Mutations in a minibinder designed against a Pseudomonas antibiotic biosynthesis monooxygenase

Target sequence: MSSLSDLAASAPFVQSVDFIVPSDCLSGLVGALAERIELHSRAYPGFLAGCLHFSGQAGHQVGEVQMQLKWNSTADARLALQSPRANEPDLFQIALKHRTRSIVFRTYQLAAEVRFPATR

Starting binder sequence: MSIEEFEAYLSSEELRELYKKLPFFEAKLKDVIEFARKLPGKEKVKVKIRVEKSYIGDQIPSVTFTFKFEEN

Here is the predicted structure of the unmutated complex.
């Protein structure tokens, strides 16, 4: 690895969004977010990847959904946010429809990525 | 590191307009909220907003935005 500044200059931009929701709203929220990624997020220039993770257990009143969106650059992510597609559902509207108790937004720069090589 | 915290009644559209400006450090939270409140009337919810900013020299800042909604 040559340097952190060289790696950061070429690194993808990552957005993380964490939702706390009632457990009975968990699957509905996941479904709505997955559809938004599949039909809309993928269509933006510079979009690289999206994934959803959830955490919840039987008997617990709340669950957590984590959405991560990976972009080729900060500029690409900014343009997507500022010029939304015509039929893209609003993220806050989705969250409120599913009785979301909190949303936490975080942003990251990729510092390093380690892949396991094929066995030789 | 700085922490700003604000409580407001905002619609989903106002929250979206606020979010457009916050993740990229282009405006102060107060100015963004004032802009969002000028949008046409909408169904509004009570929301507590917390913004945490962390700077390390001239590196890209790290920001966390927390939105908490009141239960009905």
């Amino acid at each position: 690895m040559s340097s952190l500044s060289d790696l950061a200059a070429s690194a993808p931009f990552v957005q993380s969004v964490d939702f706390i929701v009632p457990s009975d709203c968990l699957s509905g929220l996941v479904g709505a977010l997955a559809e938004r990624i599949e039909l809309h997020s993928r269509a933006y220039p510079g979009f690289l990847a999206g994934c959803l993770h959830f955490s919840g257990q039987a008997g617990h009143q709340v669950g957590e959904v984590q959405m991560q969106l990976k972009w080729n650059s900060t500029a690409d992510a900014r343009l997507a946010l500022q010029s939304p597609r015509a039929n893209e559902p609003d993220l806050f509207q989705i969250a409120l429809k599913h009785r979301t108790r909190s949303i936490v937004f975080r942003t990251y720069q990729l510092a390093a990525e380690v892949r396991f090589p094929a066995t030789r | 590191m700085s922490i700003e915290e604000f409580e407001a009644y905002l619609s989903s559209e106002e929250l979206r307009e606020l979010y457009k400006k916050l993740p990229f450090f282009e405006a102060k939270l107060k100015d963004v909220i004032e802009f969002a409140r000028k949008l046409p009337g909408k169904e509004k919810v009570k929301v507590k907003i917390r913004v945490e900013k962390s700077y390390i020299g001239d590196q890209i800042p790290s920001v966390t935005f927390t939105f908490k909604f009141e239960e009905n």

The site comprised a strand of the target, running from R101 to Q109, and a neighbouring, largely helical surface bearing R78, L81, F92 and L96. In the 72-residue starting binder, the third strand paired with the target strand through backbone hydrogen bonds, while the first helix lay against target L81, D90 and F92. All structures and binding outcomes described here were predicted by computation, and none came from an assay. Each candidate was made by mutating the binder and was compared with the parent sequence, the best design at that point.

The candidate L15->V/R16->P/F67->L/E71->F underperformed the starting sequence by a wide margin in silico, and no reliable pose was obtained. In the parent, binder L15 and F67 both rested on target F92, while binder R16 and E71 formed salt bridges with target D90 and R101, respectively. The mutations shrank both hydrophobic side chains, removed both charges and put a proline in the first helix, so no single cause could be assigned.

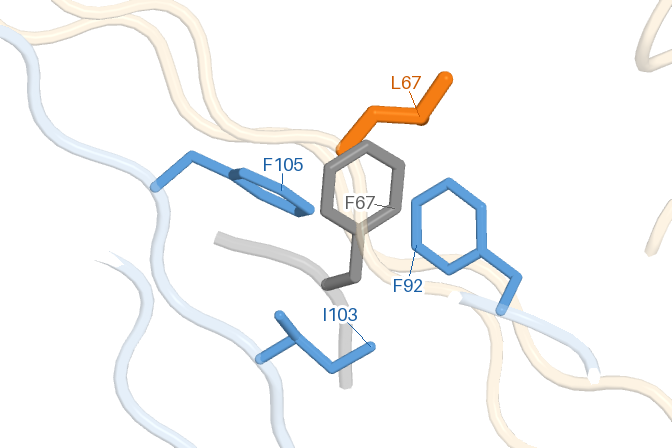
Binder F67->L laid onto the parent pose near target F92, I103 and F105, with the old side chain gray, the new one orange and target residues blue. Here and below, any dashes link polar atoms that lie close in one sampled model; only those that persist from model to model count as bonds in the text.

With F65->D/F67->S, predicted affinity was much lower, and the binder had no well-defined placement. Both phenylalanines of the binder's third strand had packed against target F105, and their backbones had bonded to target F105 and I103. Small polar replacements probably left this hydrophobic surface uncovered and may have weakened the strand itself.

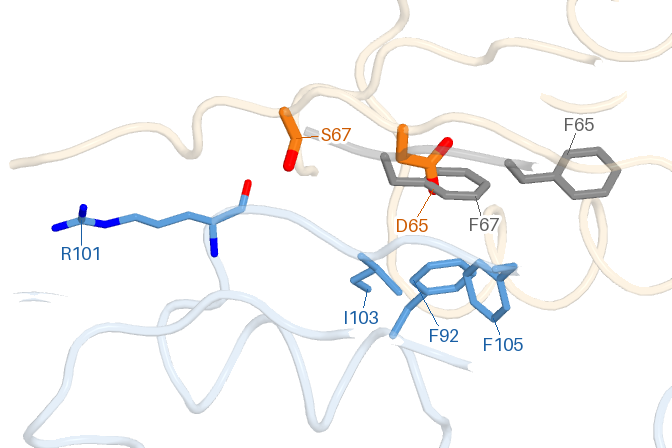
Binder F65->D/F67->S laid onto the parent pose beside target F92, R101, I103 and F105.

The single mutation F67->H also lowered predicted affinity and left the pose uncertain. Binder F67 had touched both F92 and F105 of the target. Histidine retains a flat ring but is smaller and more polar, which suggested that ring shape alone was insufficient between these nonpolar residues.

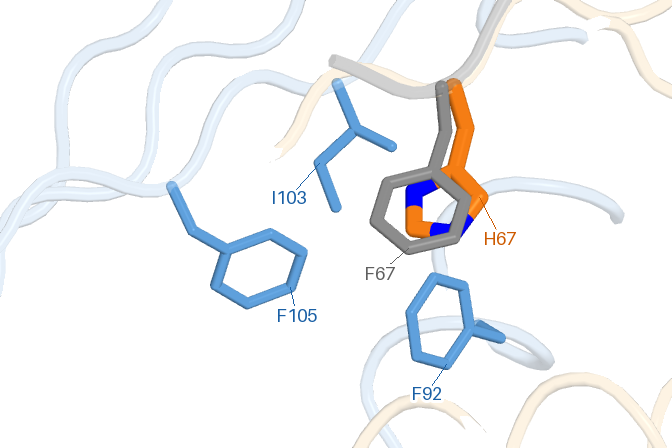
Binder F67->H with target F92, I103 and F105.

S12->A/F24->W outperformed the parent in silico and became the new parent sequence. In the first helix, binder A12 kept the contacts that serine had made with target F92 and Q93; alanine favors helices and may have suited the aromatic neighbour better. Binder F24, in a loop, had touched target F13, T74 and R78, whereas W24 retained only R78, a residue against which a broad indole ring can stack. The contributions of the two mutations were not separated.

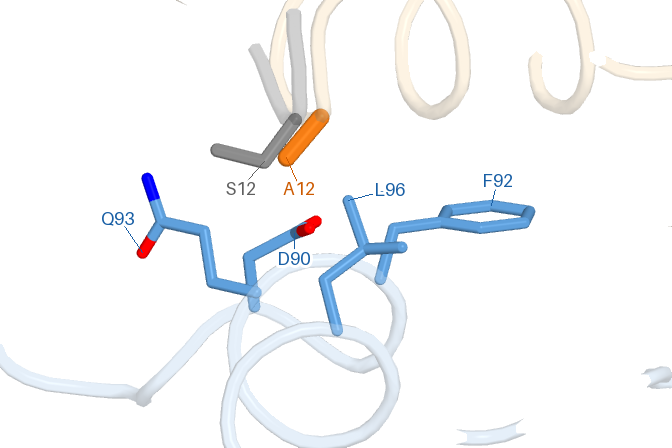
Binder S12->A near target D90, F92, Q93 and L96.

Predicted affinity fell with F67->I/F69->M. Binder I67 still reached target F92 but no longer F105. In the loop after the third strand, binder M69 kept target L96 and I103 and exchanged packing on R101 for T100. Both positions preserved their backbone hydrogen bonds, so the loss probably lay in side-chain fit, with neither replacement offering the broad face of phenylalanine.

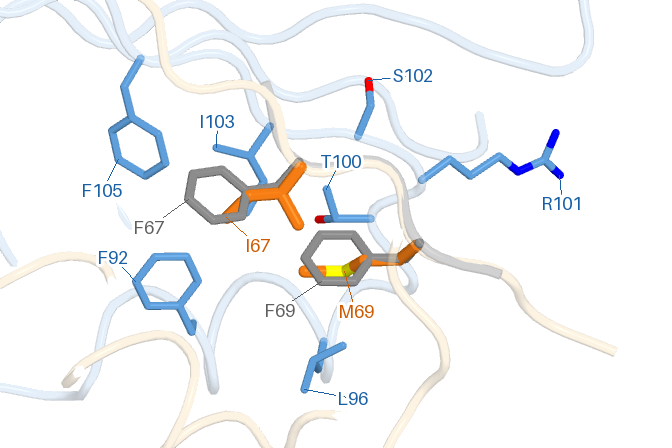
Binder F67->I/F69->M among target F92, L96, T100, R101, S102, I103 and F105.

F65->I gave higher predicted affinity and was carried forward. Binder position 65 kept its backbone hydrogen bond to target F105, although the side chain stopped packing on that residue. The contacts did not account for the gain. One possibility was that isoleucine, a beta-branched residue well suited to strands, steadied the pairing with the target.

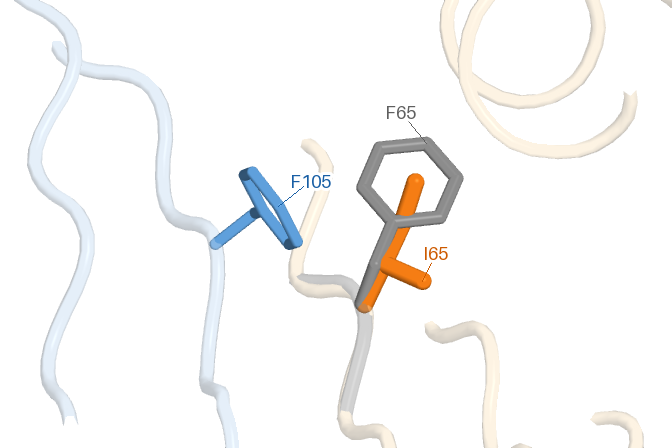
Binder F65->I next to target F105.

The candidate F69->L underperformed in silico. Binder L69 kept the backbone bond to target R101 and the contact with I103, but it touched T100 in place of L96 and R101. New contacts of binder R16 with target P84 and binder I65 with target F105 did not compensate. Like methionine, leucine appeared to fill this end of the site less well than an aromatic ring.

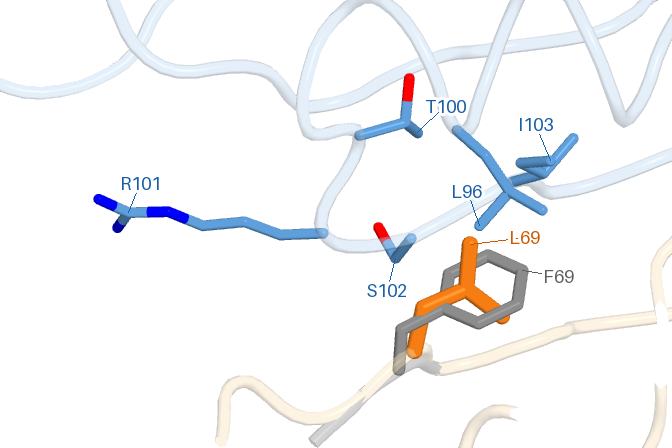
Binder F69->L with target L96, T100, R101, S102 and I103.

R16->K/I60->V left predicted affinity essentially unchanged, and the parent sequence was retained. Binder K16 still lay against target D90 but lacked the salt bridge made by arginine, and binder V60 touched target Q109 as isoleucine had. That salt bridge therefore seemed dispensable, at least when a long, positive side chain remained.

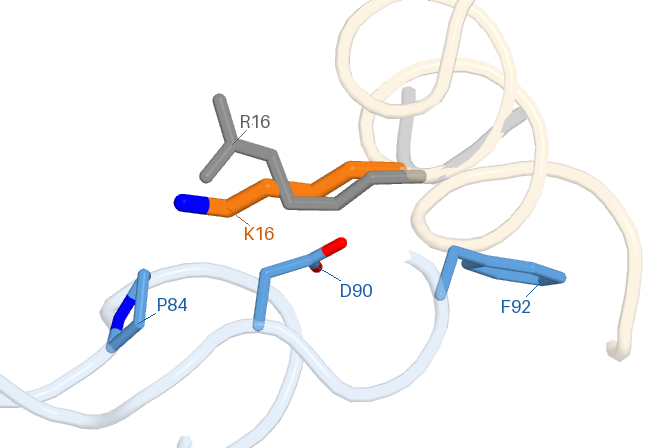
Binder R16->K near target P84, D90 and F92.

For L15->D, predicted affinity dropped sharply and no dependable pose emerged. Binder L15 had packed from the first helix onto target F92. Aspartate is short, charged and costly to remove from water, so it was probably incompatible with this hydrophobic contact.

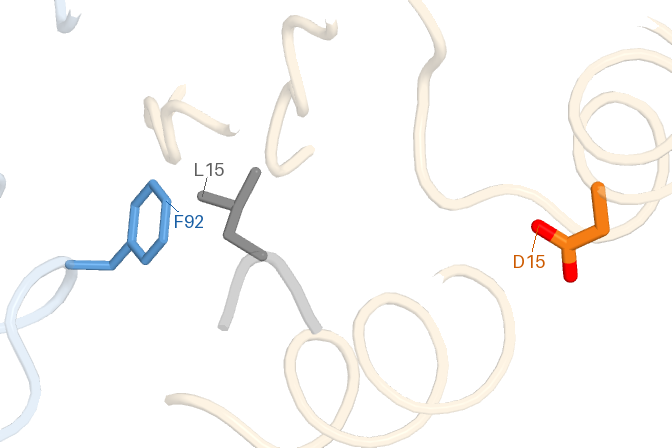
Binder L15->D laid onto the parent pose beside target F92.

F35->E outperformed the parent in silico and was adopted. Position 35, in the binder's second helix, made no persistent contact with the target as either residue. The interface offered no explanation, and any benefit was presumably indirect, perhaps through the binder's fold or overall charge.

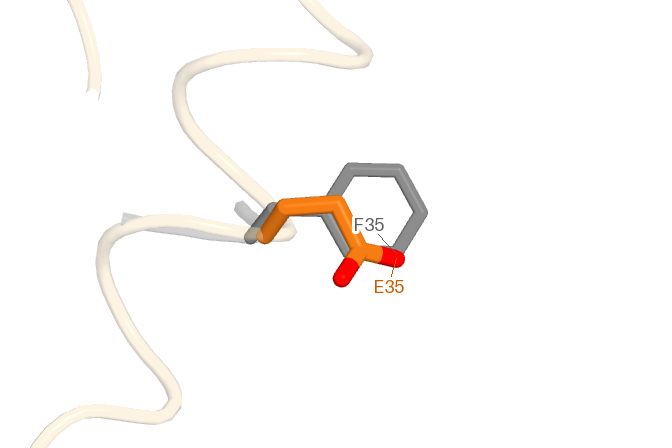
Binder F35->E, with no target residue close enough to be drawn.

Predicted affinity rose with V32->A/K46->R/V63->E/K68->L, which became the parent sequence. Binder positions 32 and 46 stayed clear of the target, and position 68 only grazed target R101 and S102 before and after. In the third strand, binder E63 kept the backbone pairing with target T107 but lost a further hydrogen bond that V63 had made to it. Elsewhere, binder K20 gained a backbone hydrogen bond to target Q82, binder F69 packed on target R101 and binder E70 paired with the R101 backbone, while binder I60 left target Q109. The longer strand pairing may have helped, but no individual mutation could be credited.

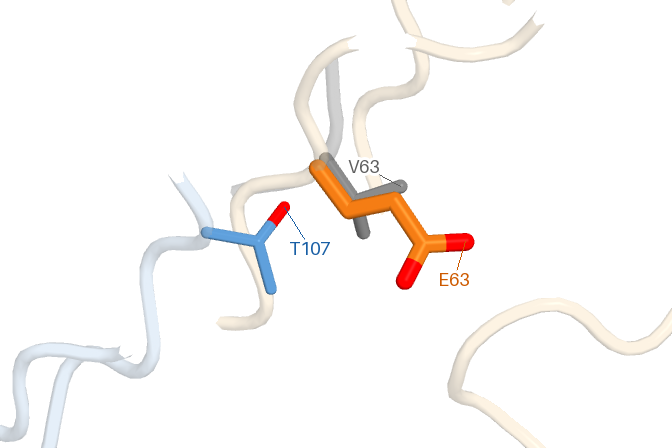
Binder V63->E beside target T107.

E13->K/L15->W/Y19->R/P61->I fell far below the parent in silico. Binder L15 had packed on target F92, and binder Y19 had packed on target L81, F92 and F105 while hydrogen bonding to Q15. Neither replacement held a stable contact, nor did those at positions 13 and 61, which had contributed little or no contact before. The pose shifted, and binder A12 and R16 also lost their packing on the target. A bulky tryptophan and a charged arginine at the hydrophobic patch plausibly dislodged the first helix.

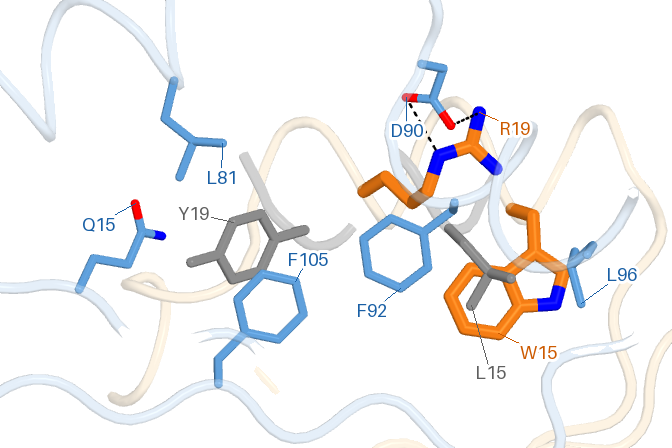
Binder L15->W/Y19->R with target Q15, L81, D90, F92, L96 and F105.

P23->L/P61->I performed about as well as the parent in silico and was not kept. Binder P23 had packed on target L81, whereas L23 only brushed target Q15, L81 and T107, and the backbone bond from binder K20 to target Q82 disappeared. Binder position 61 remained out of contact. Neither loop proline appeared essential.

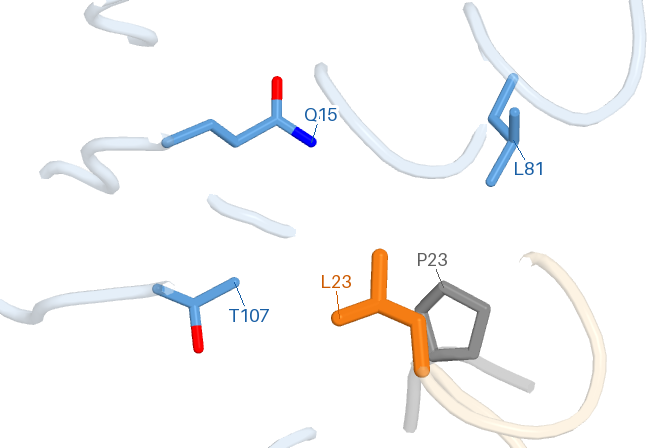
Binder P23->L near target Q15, L81 and T107.

Y19->I/E63->Y/T66->F/F69->Q produced a large decrease in predicted affinity. Binder I19 retained the hydrophobic partners of tyrosine but could not hydrogen bond to target Q15. The pose changed and the strand appeared to slip by two residues: binder position 63 paired with target F105 instead of T107, and binder position 66 packed on target S102 instead of V104. Binder Q69 lost the contacts of phenylalanine with target L96, R101 and I103, and binder K20 left target L81 and Q82. Loss of the aromatic anchor at 69 may have allowed the slip, although the new rings at 63 and 66 could also have driven it.

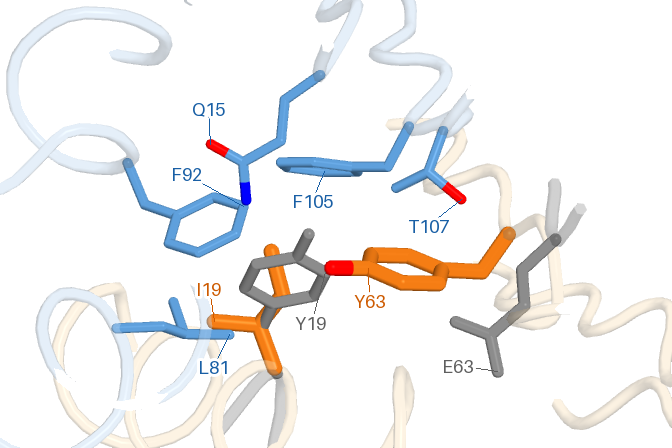
Binder Y19->I/E63->Y with target Q15, L81, F92, F105 and T107.

The candidate L18->V/K28->P/R37->E/I60->V had higher predicted affinity and replaced the parent sequence. Binder positions 18, 28 and 37 had no lasting target contact in either design. Binder V60 came lightly against target A8 and Q109, and binder K20 gained packing on target Q82. These small differences did not clearly explain the result, particularly as I60->V had been part of a neutral pair earlier. A stiffer loop from P28 or a more negative surface may have contributed.

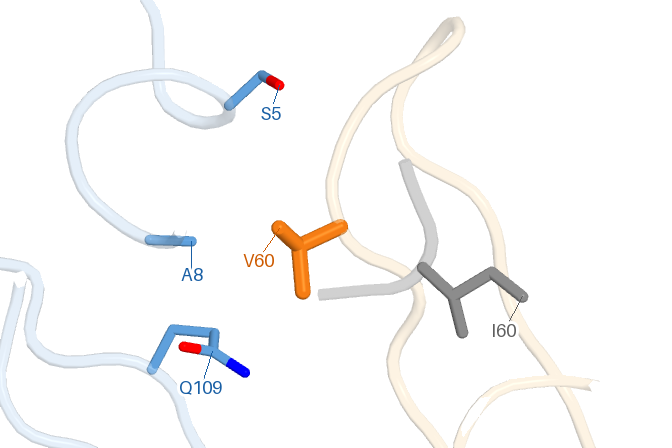
Binder I60->V near target S5, A8 and Q109.

A27->L/P40->R made no appreciable difference to predicted affinity, so the parent stood. Both positions lay in binder loops without steady target contact. The salt bridge between binder E26 and target R78 was lost, which suggested that it added little.

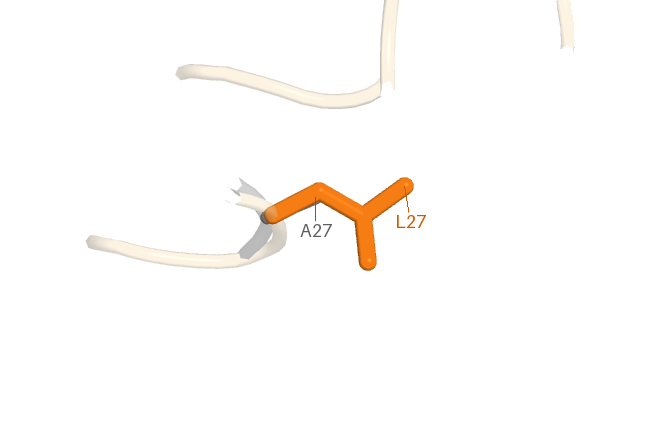
Binder A27->L, with no target residue near enough to be shown.

K20->E/E26->K/F67->Q/E70->R greatly underperformed in silico and yielded no trustworthy pose. In the parent, binder E26 and E70 had formed salt bridges with target R78 and R101, and binder K20 had lain against target L81 and Q82. The reversals at 26 and 70 would have set positive charges against arginines, while Q67 brought a polar amide to target F92 and F105. Since F67->H alone had made the pose uncertain, the charge reversals could not be assumed responsible.

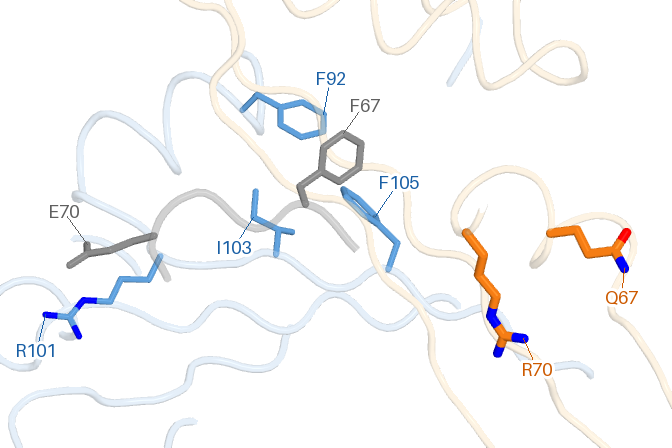
Binder F67->Q/E70->R laid onto the parent pose with target F92, R101, I103 and F105.

Predicted affinity was lower for L15->F/K20->V, and the parent was kept. Binder F15 reached target L96 as well as F92, and binder V20 still packed on target L81 and Q82 but lacked the backbone bond to Q82. Binder R16 gained contacts with target L81 and F92 and lost its salt bridge to D90, while binder A12 came away from target F92 and Q93. The larger ring may have nudged the first helix out of place, although valine's weak helical preference offered another explanation.

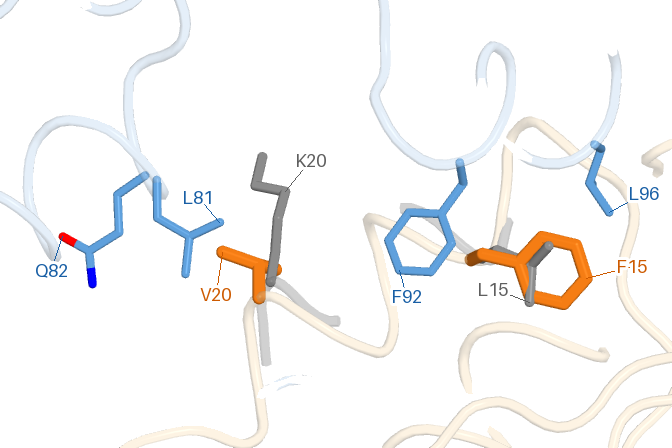
Binder L15->F/K20->V with target L81, Q82, F92 and L96.

The best design overall carried S12->A/L18->V/F24->W/K28->P/V32->A/F35->E/R37->E/K46->R/I60->V/V63->E/F65->I/K68->L. It far outperformed the starting sequence in silico, and its interface was modelled with confidence.

Final binder sequence: MSIEEFEAYLSAEELREVYKKLPWFEAPLKDAIEEAEKLPGKEKVRVKIRVEKSYIGDQVPSETITFLFEEN

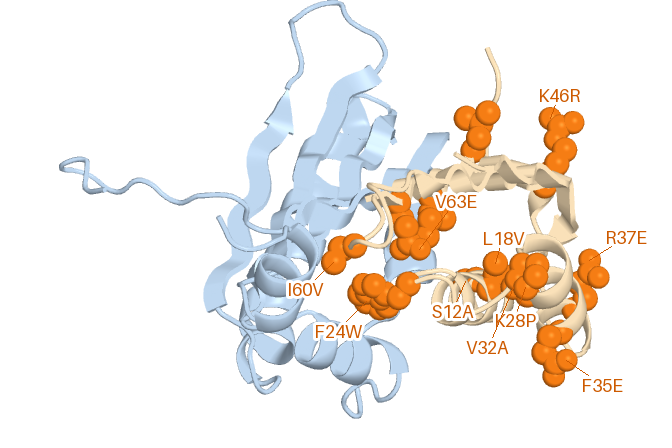
The final complex, with the target pale blue, the binder pale orange and side chains that differ from the start shown as orange spheres.

Taken together, the predictions favored a binder that paired its backbone with target R101, I103, F105 and T107 and covered the adjoining hydrophobic patch. They favored phenylalanine at binder position 67, against target F92 and F105, and at 69, against target L96 and I103, whereas isoleucine was preferred at 65. In the binder's first helix, the best design placed a mid-sized hydrophobic L15 on target F92 and an aromatic Y19 across target L81, F92 and F105. A small A12 and a broad W24, the latter against target R78, were favored as a pair. Binder R16, E26 and E70 complemented target D90, R78 and R101, although the first two salt bridges could be lost with little predicted cost. The predictions disfavored polar or charged side chains at binder positions 15 and 67 and aliphatic replacements for F69. Candidates with larger rings at 15 or without the tyrosine at 19 also had lower predicted affinity, though these mutations were only tried alongside others.